Design review: an 86-residue minibinder against an amino acid-binding protein

The target is an amino acid-binding protein from a Planctomycetota bacterium, possibly one domain of it: MIRKQLSFFLANKPGTWVRIGKAFKEGGVNILALTVSDTVDHAVVRLIVDDPQKALEILEERGLIVLEGEVLEIHLPNSPGKFLEIAEKCAAAGINIDYVYGSLPSQESREGTLYLHVSDLEKAQQVLS
The binder is a helical minibinder, and the work starts from this sequence: SSEKLAIYKFEIYYLYNELVSKYKKIDYDVLIKIIKNAKKFIEKFDGDISEDDIKFLKYFFFFLVQEKFGDIVRKNWEKIRKIIFN

The predicted pose of the binder on its target:
Amino acid sequence: MIRKQLSFFLANKPGTWVRIGKAFKEGGVNILALTVSDTVDHAVVRLIVDDPQKALEILEERGLIVLEGEVLEIHLPNSPGKFLEIAEKCAAAGINIDYVYGSLPSQESREGTLYLHVSDLEKAQQVLS
Amino acid sequence: SSEKLAIYKFEIYYLYNELVSKYKKIDYDVLIKIIKNAKKFIEKFDGDISEDDIKFLKYFFFFLVQEKFGDIVRKNWEKIRKIIFN
Repeated sequence: MIRKQLSFFLANKPGTWVRIGKAFKEGGVNILALTVSDTVDHAVVRLIVDDPQKALEILEERGLIVLEGEVLEIHLPNSPGKFLEIAEKCAAAGINIDYVYGSLPSQESREGTLYLHVSDLEKAQQVLS
Repeated sequence: SSEKLAIYKFEIYYLYNELVSKYKKIDYDVLIKIIKNAKKFIEKFDGDISEDDIKFLKYFFFFLVQEKFGDIVRKNWEKIRKIIFN
């Protein structure tokens, strides 16, 4: 399953996230997953939302430059070795996993959801399906 | 932050997109040309905005490069980072 990812660059200051959260709440956009890569004074935000086009419009209205990308959505059972299986298949196909984020499985949810940014998205979708 | 910083951020984004659009294929050598051109452009703002704002614009530019050319950046991280920041 291929998902659109939105990424943007923020100053790492108090209140920045409150402004984004309010904008998404008012626009009815739900955040499904996010990750933040911190580089001293600044942050790169990567975001999976339920309505990417609406989120893009909201962010751009507020002066953010937003880049669009694609990631692979994977559901993992809560058992040992399931991520290793994914990693082995990618390696065997010569696919690099550039980064991963998502949610961990819980006792009520038997599956976690992971979002993979990979060097060859179409090939990764084929070998992981 | 300042009105000037916001304007210069968009100017860097538009310059970056223009430079990228000139080439059908961007390998390491072409990317280095683009990076050096953009760095010179950012440095022209010295004296008009603070050193911290120059640093912010360089980090912003690095974000643009990483998101589009991540494979090249990962393979050459130290060299590319050195070119942009010093």

The structures here are models, and every verdict on binding comes from a computed prediction of the interface, not from an experiment. The site on the target is mostly strand. Its center is greasy, with target residues F8, F9, L10, A11, V44 and L67, and I65 sits in a loop beside it. Polar and charged groups surround this patch: S7, H42 and R46 in strands, G63 in a loop, and D98 next to Y99 at one edge. In the starting design, binder helix 1 lies over target I65, helix 3 covers the greasy center, and the start of helix 4 reaches D98. Each design below changes two binder residues of the running best.

The first design carries I35T and D46K. I35 is in helix 2 and D46 in a loop, and neither has a steady contact with the target. Predicted affinity falls, so the start remains the running best. The new residues touch nothing on the target either, though binder K9 loses its packing against target I65. The contacts do not explain much more; swapping a greasy side chain for a polar one may disturb the binder's own packing.

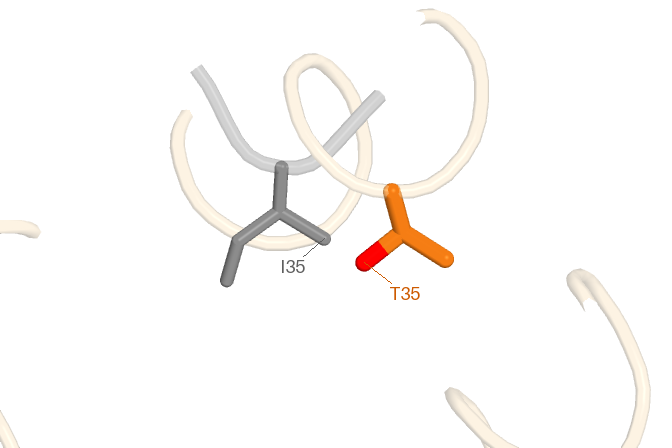
Close-up of I35T, with the old side chain in gray and the new one in orange; target residues would be blue, but none is close enough to be drawn. Throughout, dashed lines are the polar contacts of just the one model drawn; some don't hold up in repeat predictions, and the text doesn't count them.

The next design combines E67A and D71I. E67, in helix 3, hydrogen-bonds to target S7, forms a salt bridge with target R46 and rests on L67. D71, in helix 4, sits near target D98, an acid facing an acid. Predicted affinity falls a long way, and the running best stands. The model gives no reliable placement for this variant, so its new contacts cannot be read. Alanine can keep neither the charge nor the hydrogen bond of E67, which probably matters, but the pair was tested together and the blame cannot be divided.

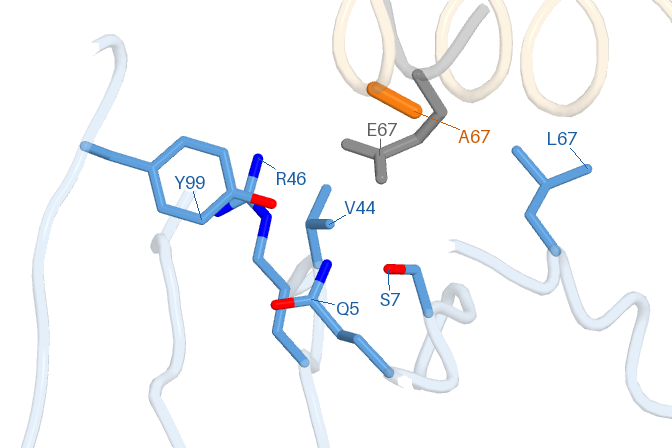
Close-up of E67A, with target residues Q5, S7, V44, R46, L67 and Y99.

F56V and F63R come next, both in helix 3. F56 packs against target F9 and H42, while F63 has the widest reach in the interface, touching target S7, F8, F9, V44 and L67. Predicted affinity drops sharply and the design is set aside. Again the binding pose is too uncertain to interpret. A likely reason is that arginine brings a charge into a greasy patch, with valine also giving up an aromatic ring nearby.

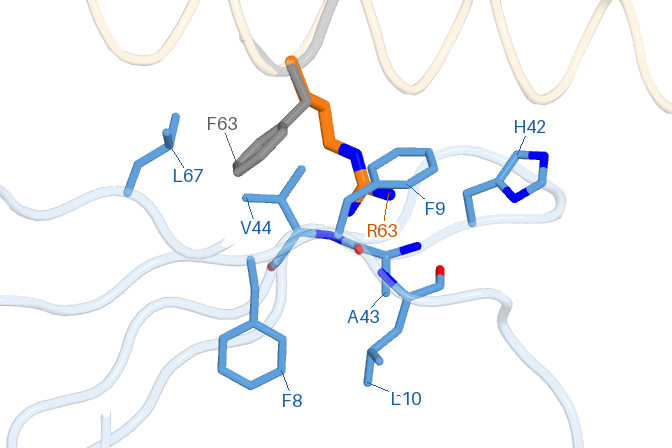
Close-up of F63R, laid onto the earlier design's pose, with target residues F8, F9, L10, H42, A43, V44 and L67.

The following design pairs Y59R with F63L. Y59, one helical turn before F63, lies against target F9 and H42; F63 has the broad contacts just described. The result is another large fall in predicted affinity, and nothing is carried forward. No dependable pose comes out of the model. Leucine is greasy like phenylalanine but smaller and not aromatic, so it may fill the patch less well, though the arginine at 59 could be just as responsible.

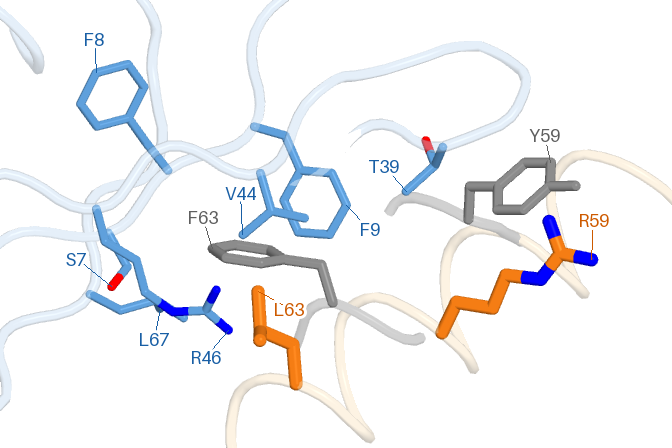
Close-up of F63L and Y59R, with target residues S7, F8, F9, T39, V44, R46 and L67.

Next are A6Q and D71R. A6, in helix 1, makes no steady contact with the target, and D71 is the acid near target D98. Predicted affinity rises, and both substitutions enter the running best. Q6 now hydrogen-bonds to the backbone of target G63, as does K9. R71 forms a salt bridge with D98, hydrogen-bonds to the backbone of V118 and packs on S119. Replacing a repulsion with an attraction is the plainest likely reason, although Q6 may contribute too.

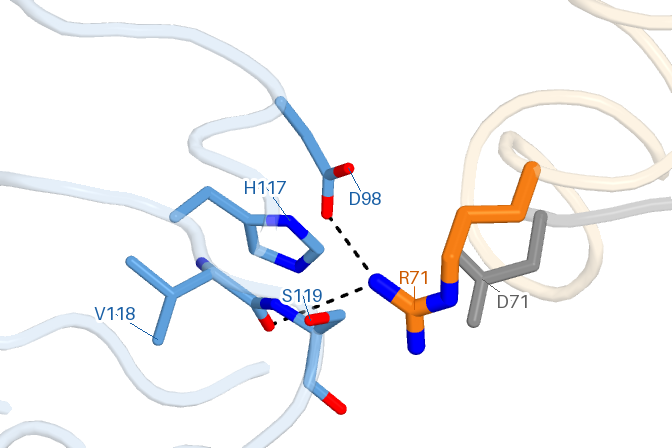
Close-up of D71R, with target residues D98, H117, V118 and S119.

Y59F and R74Y are then tried on this new background. Y59 now touches target T39 as well as F9 and H42. R74, one turn along helix 4 from R71, packs on D98 and forms a salt bridge with it. Predicted affinity falls, and the running best is unchanged. F59 keeps all three of its predecessor's contacts, and Y74 still packs on D98 but has no charge to offer it. The lost salt bridge is the more visible difference, so it is the likelier cause, without being proven.

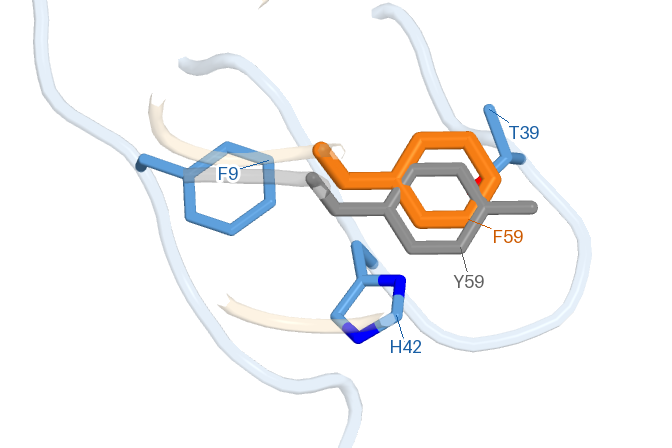
Close-up of Y59F, with target residues F9, T39 and H42.

The next design has F63L and E67R. F63 is the broad aromatic contact in the greasy center, and E67 is the acid that bonds to target S7 and pairs with R46. Predicted affinity falls far, and the design is dropped. Its pose cannot be trusted, so there are no new contacts to compare. Arginine at 67 would set like charge against target R46, a probable problem, while the smaller leucine may add to it.

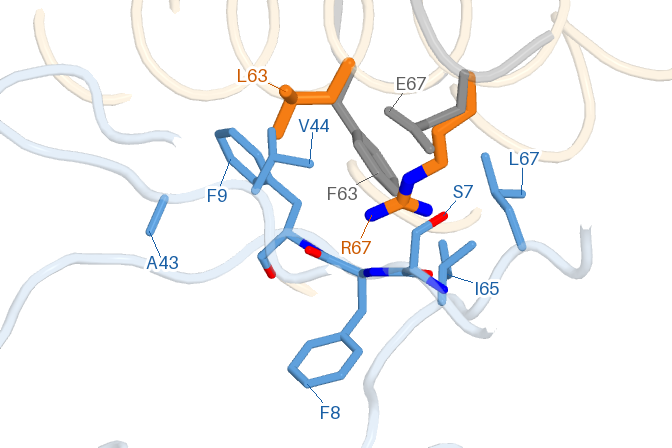
Close-up of F63L and E67R, laid onto the earlier design's pose, with target residues S7, F8, F9, A43, V44, I65 and L67.

K55S and Y59G follow, both in helix 3. K55 makes a salt bridge with target D41, and Y59 packs on target F9, T39 and H42. Predicted affinity rises, and both changes are kept. This is not what a count of lost contacts would suggest: S55 only grazes H42, and G59 only grazes F9. The one gain is that binder F56 now also packs on target A11. Perhaps removing the bulk at 59 gives F56 room to settle, but the contacts alone do not settle the matter.

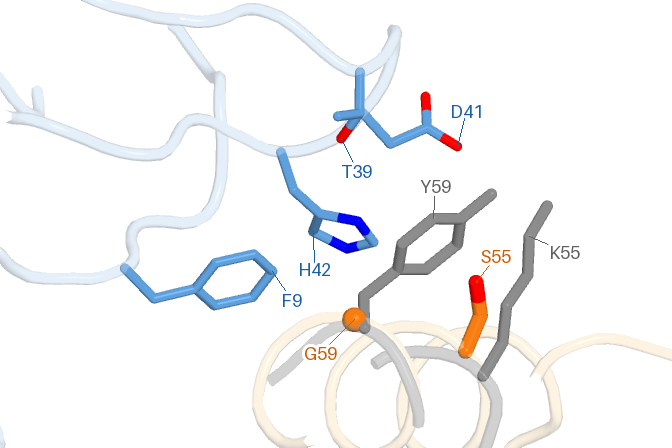
Close-up of Y59G and K55S, with target residues F9, T39, D41 and H42.

Now come I54F, in helix 3, and G70I, at the start of helix 4. Neither old residue has a steady contact with the target. Predicted affinity rises once more, and the pair joins the running best. F54 still does not touch the target, but I70 packs on target D98 and Y99. Elsewhere, F56 adds target L10, and R74 hydrogen-bonds to the backbone of D98. The new greasy contact at Y99 is a reasonable explanation, though a part for F54 within the binder cannot be excluded.

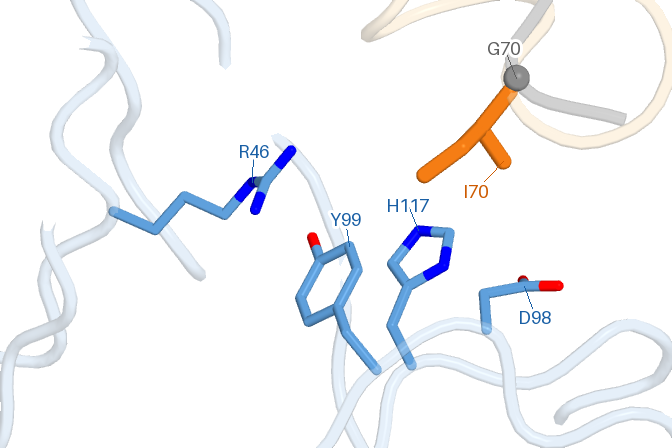
Close-up of G70I, with target residues R46, D98, Y99 and H117.

The next design tests I7K in helix 1 together with D46K, the loop substitution seen earlier beside I35T. Neither I7 nor D46 contacts the target. Predicted affinity is about unchanged, so the running best stays. Both lysines remain clear of the target, which fits the flat result. It also suggests that D46K was not the main trouble in that earlier pair, which points toward I35T, although the backgrounds differ.

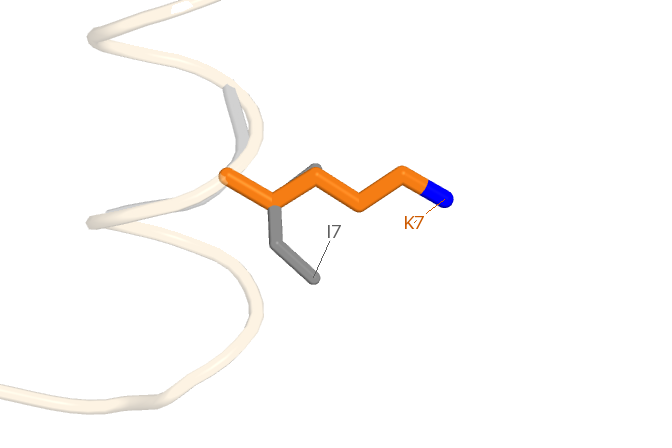
Close-up of I7K; no target residue is close enough to be drawn.

F41L and K82S come next, in helices 2 and 4. Neither original residue reaches the target. Predicted affinity barely moves, and neither change is adopted. L41 and S82 make no steady target contact either, so the interface has little reason to respond.

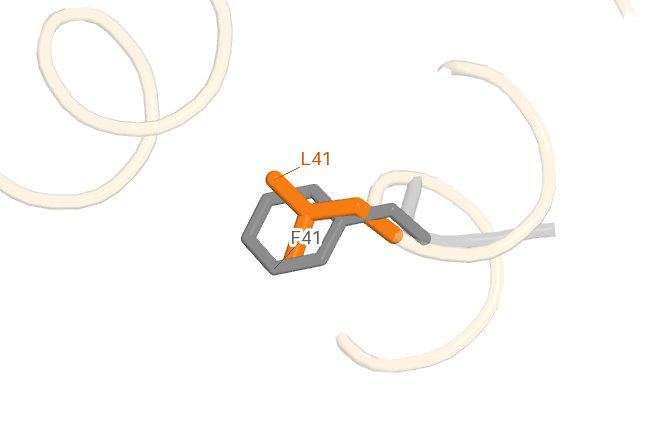
Close-up of F41L; no target residue is close enough to be drawn.

Then L64I and W77E are combined. L64, in helix 3, packs on target L67, while W77, in helix 4, has no steady contact with the target. Predicted affinity is again roughly level, and the running best holds. I64 keeps the contact with L67, as expected from a side chain of the same size and greasiness, and E77 touches nothing. Binder Y13 gains L67, but R74 comes near target R46, like charge to like.

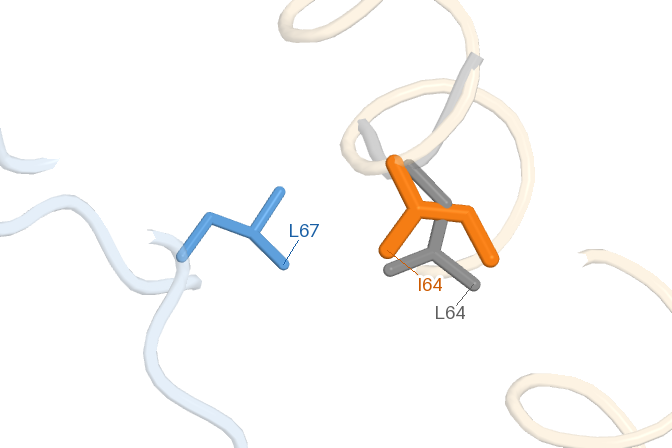
Close-up of L64I, with target residue L67.

G59D and R71Y are next. G59 hardly meets target F9, whereas R71 packs on D98 and S119 and holds its salt bridge with D98. Predicted affinity falls, and neither substitution is kept. D59 does gain contacts, packing on F9 and H42 and hydrogen-bonding to H42. Against that, Y71 has no steady target contact, and F56 loses L10 and A11. R74 takes up a salt bridge with D98 but gives up its backbone hydrogen bond. The new contacts at 59 seem not to repay the losses, which may come from either substitution.

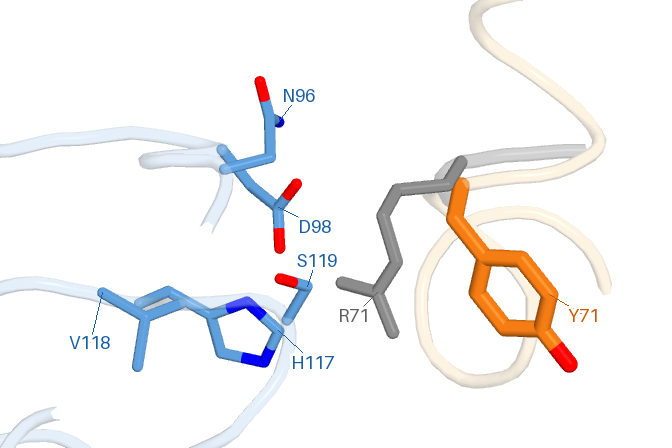
Close-up of R71Y, with target residues N96, D98, H117, V118 and S119.

Another design changes Q6R and R71M. Q6 hydrogen-bonds to the backbone of target G63, and R71 is the positive partner of D98. Predicted affinity falls, and the running best remains. R6 finds no steady contact, and M71 packs on N96 and D98 without a charge. Losing the salt bridge is a likely part of the cost, with the lost hydrogen bond at 6 a possible second part.

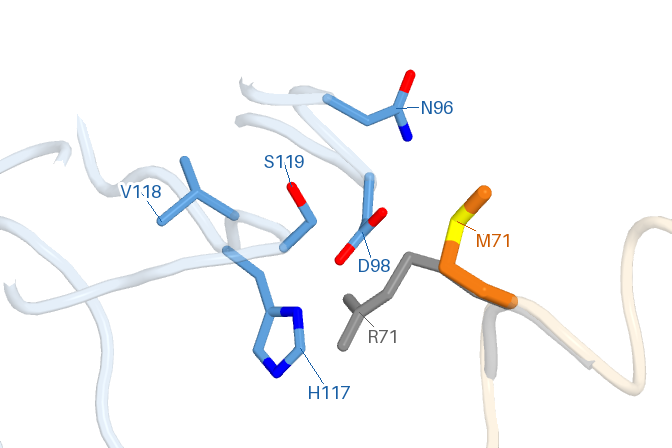
Close-up of R71M, with target residues N96, D98, H117, V118 and S119.

S55P and F60A are then placed in helix 3. S55 only skims target H42; F60 packs on target F9 and I65. Predicted affinity falls steeply, and the design is not carried forward. P55 has no steady contact, and A60 keeps F9 but loses I65, while binder F10 picks up G63. Alanine is much smaller than phenylalanine, and proline tends to disrupt a helix, so either could be to blame.

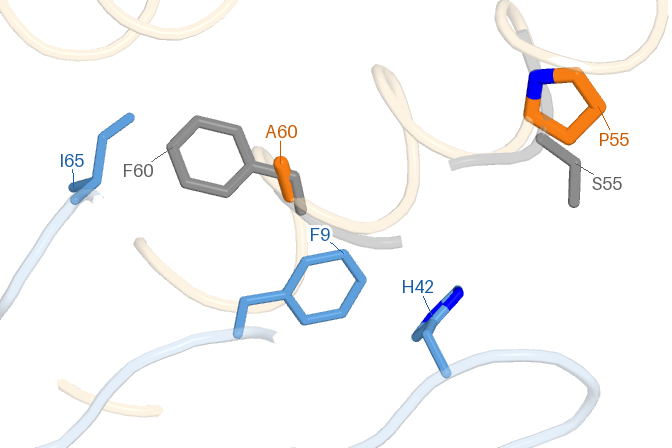
Close-up of F60A and S55P, with target residues F9, H42 and I65.

Q6F and F63L form the next pair. Q6 holds its hydrogen bond to the backbone of target G63, and F63 spans S7, F8, F9, V44 and L67. Predicted affinity falls heavily, and the running best is kept. F6 packs on G63 without the hydrogen bond. L63 reaches only F9 and V44, so this time the shrunken contact is visible, and the smaller side chain is a likely reason. The change at 6 still clouds the reading.

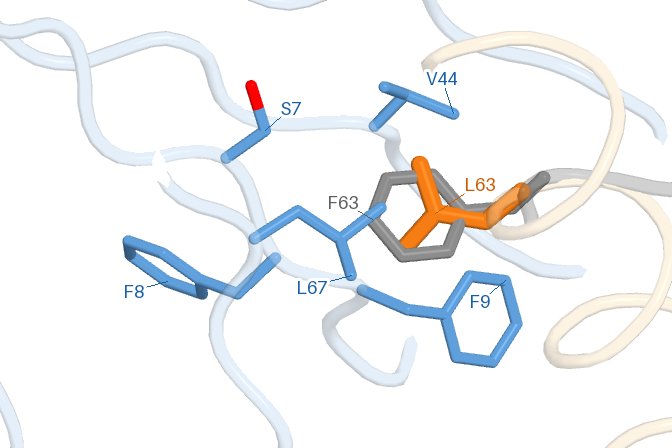
Close-up of F63L, with target residues S7, F8, F9, V44 and L67.

That leaves the design carrying A6Q/I54F/K55S/Y59G/G70I/D71R as the best overall, with predicted affinity far above the start: SSEKLQIYKFEIYYLYNELVSKYKKIDYDVLIKIIKNAKKFIEKFDGDISEDDFSFLKGFFFFLVQEKFIRIVRKNWEKIRKIIFN

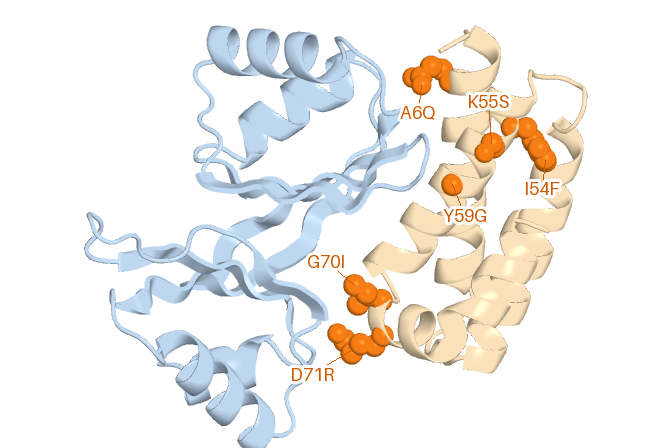
The whole final complex, with the target in pale blue, the binder in pale orange and the side chains that differ from the start as orange spheres.

For this target, the predictions favor a broad aromatic surface on helix 3. F63 is its center: every design that replaces it, with leucine or arginine, falls far, though always alongside another substitution. F56 and F60 extend the same surface over target F9, and the single designs that shrink them also fall far, with the same caution. At 64, leucine and isoleucine appear interchangeable against L67.

Around that patch, charge should be matched. Position 67 favors an acid, which can pair with target R46 and bond to S7; alanine and arginine both appear in designs that fall far. Near target D98, position 71 favors arginine over aspartate, isoleucine, tyrosine or methionine, and a positive residue at 74 looks useful too. A greasy side chain at 70 can add contact with Y99, and glutamine at 6 suits the backbone of G63 better than arginine or phenylalanine appear to, though no design isolates any of these.

Position 59 is the reminder that more contact is not always better: glycine sits in the favored design, while arginine, phenylalanine and aspartate sit in designs that fall. What to avoid is a charge in the greasy center, an acid facing D98, a positive charge facing R46, and smaller replacements for the central phenylalanines. Away from the interface, substitutions at 7, 41, 46, 77 and 82 seem to matter little, but I35 is a warning that a residue can count without touching the target.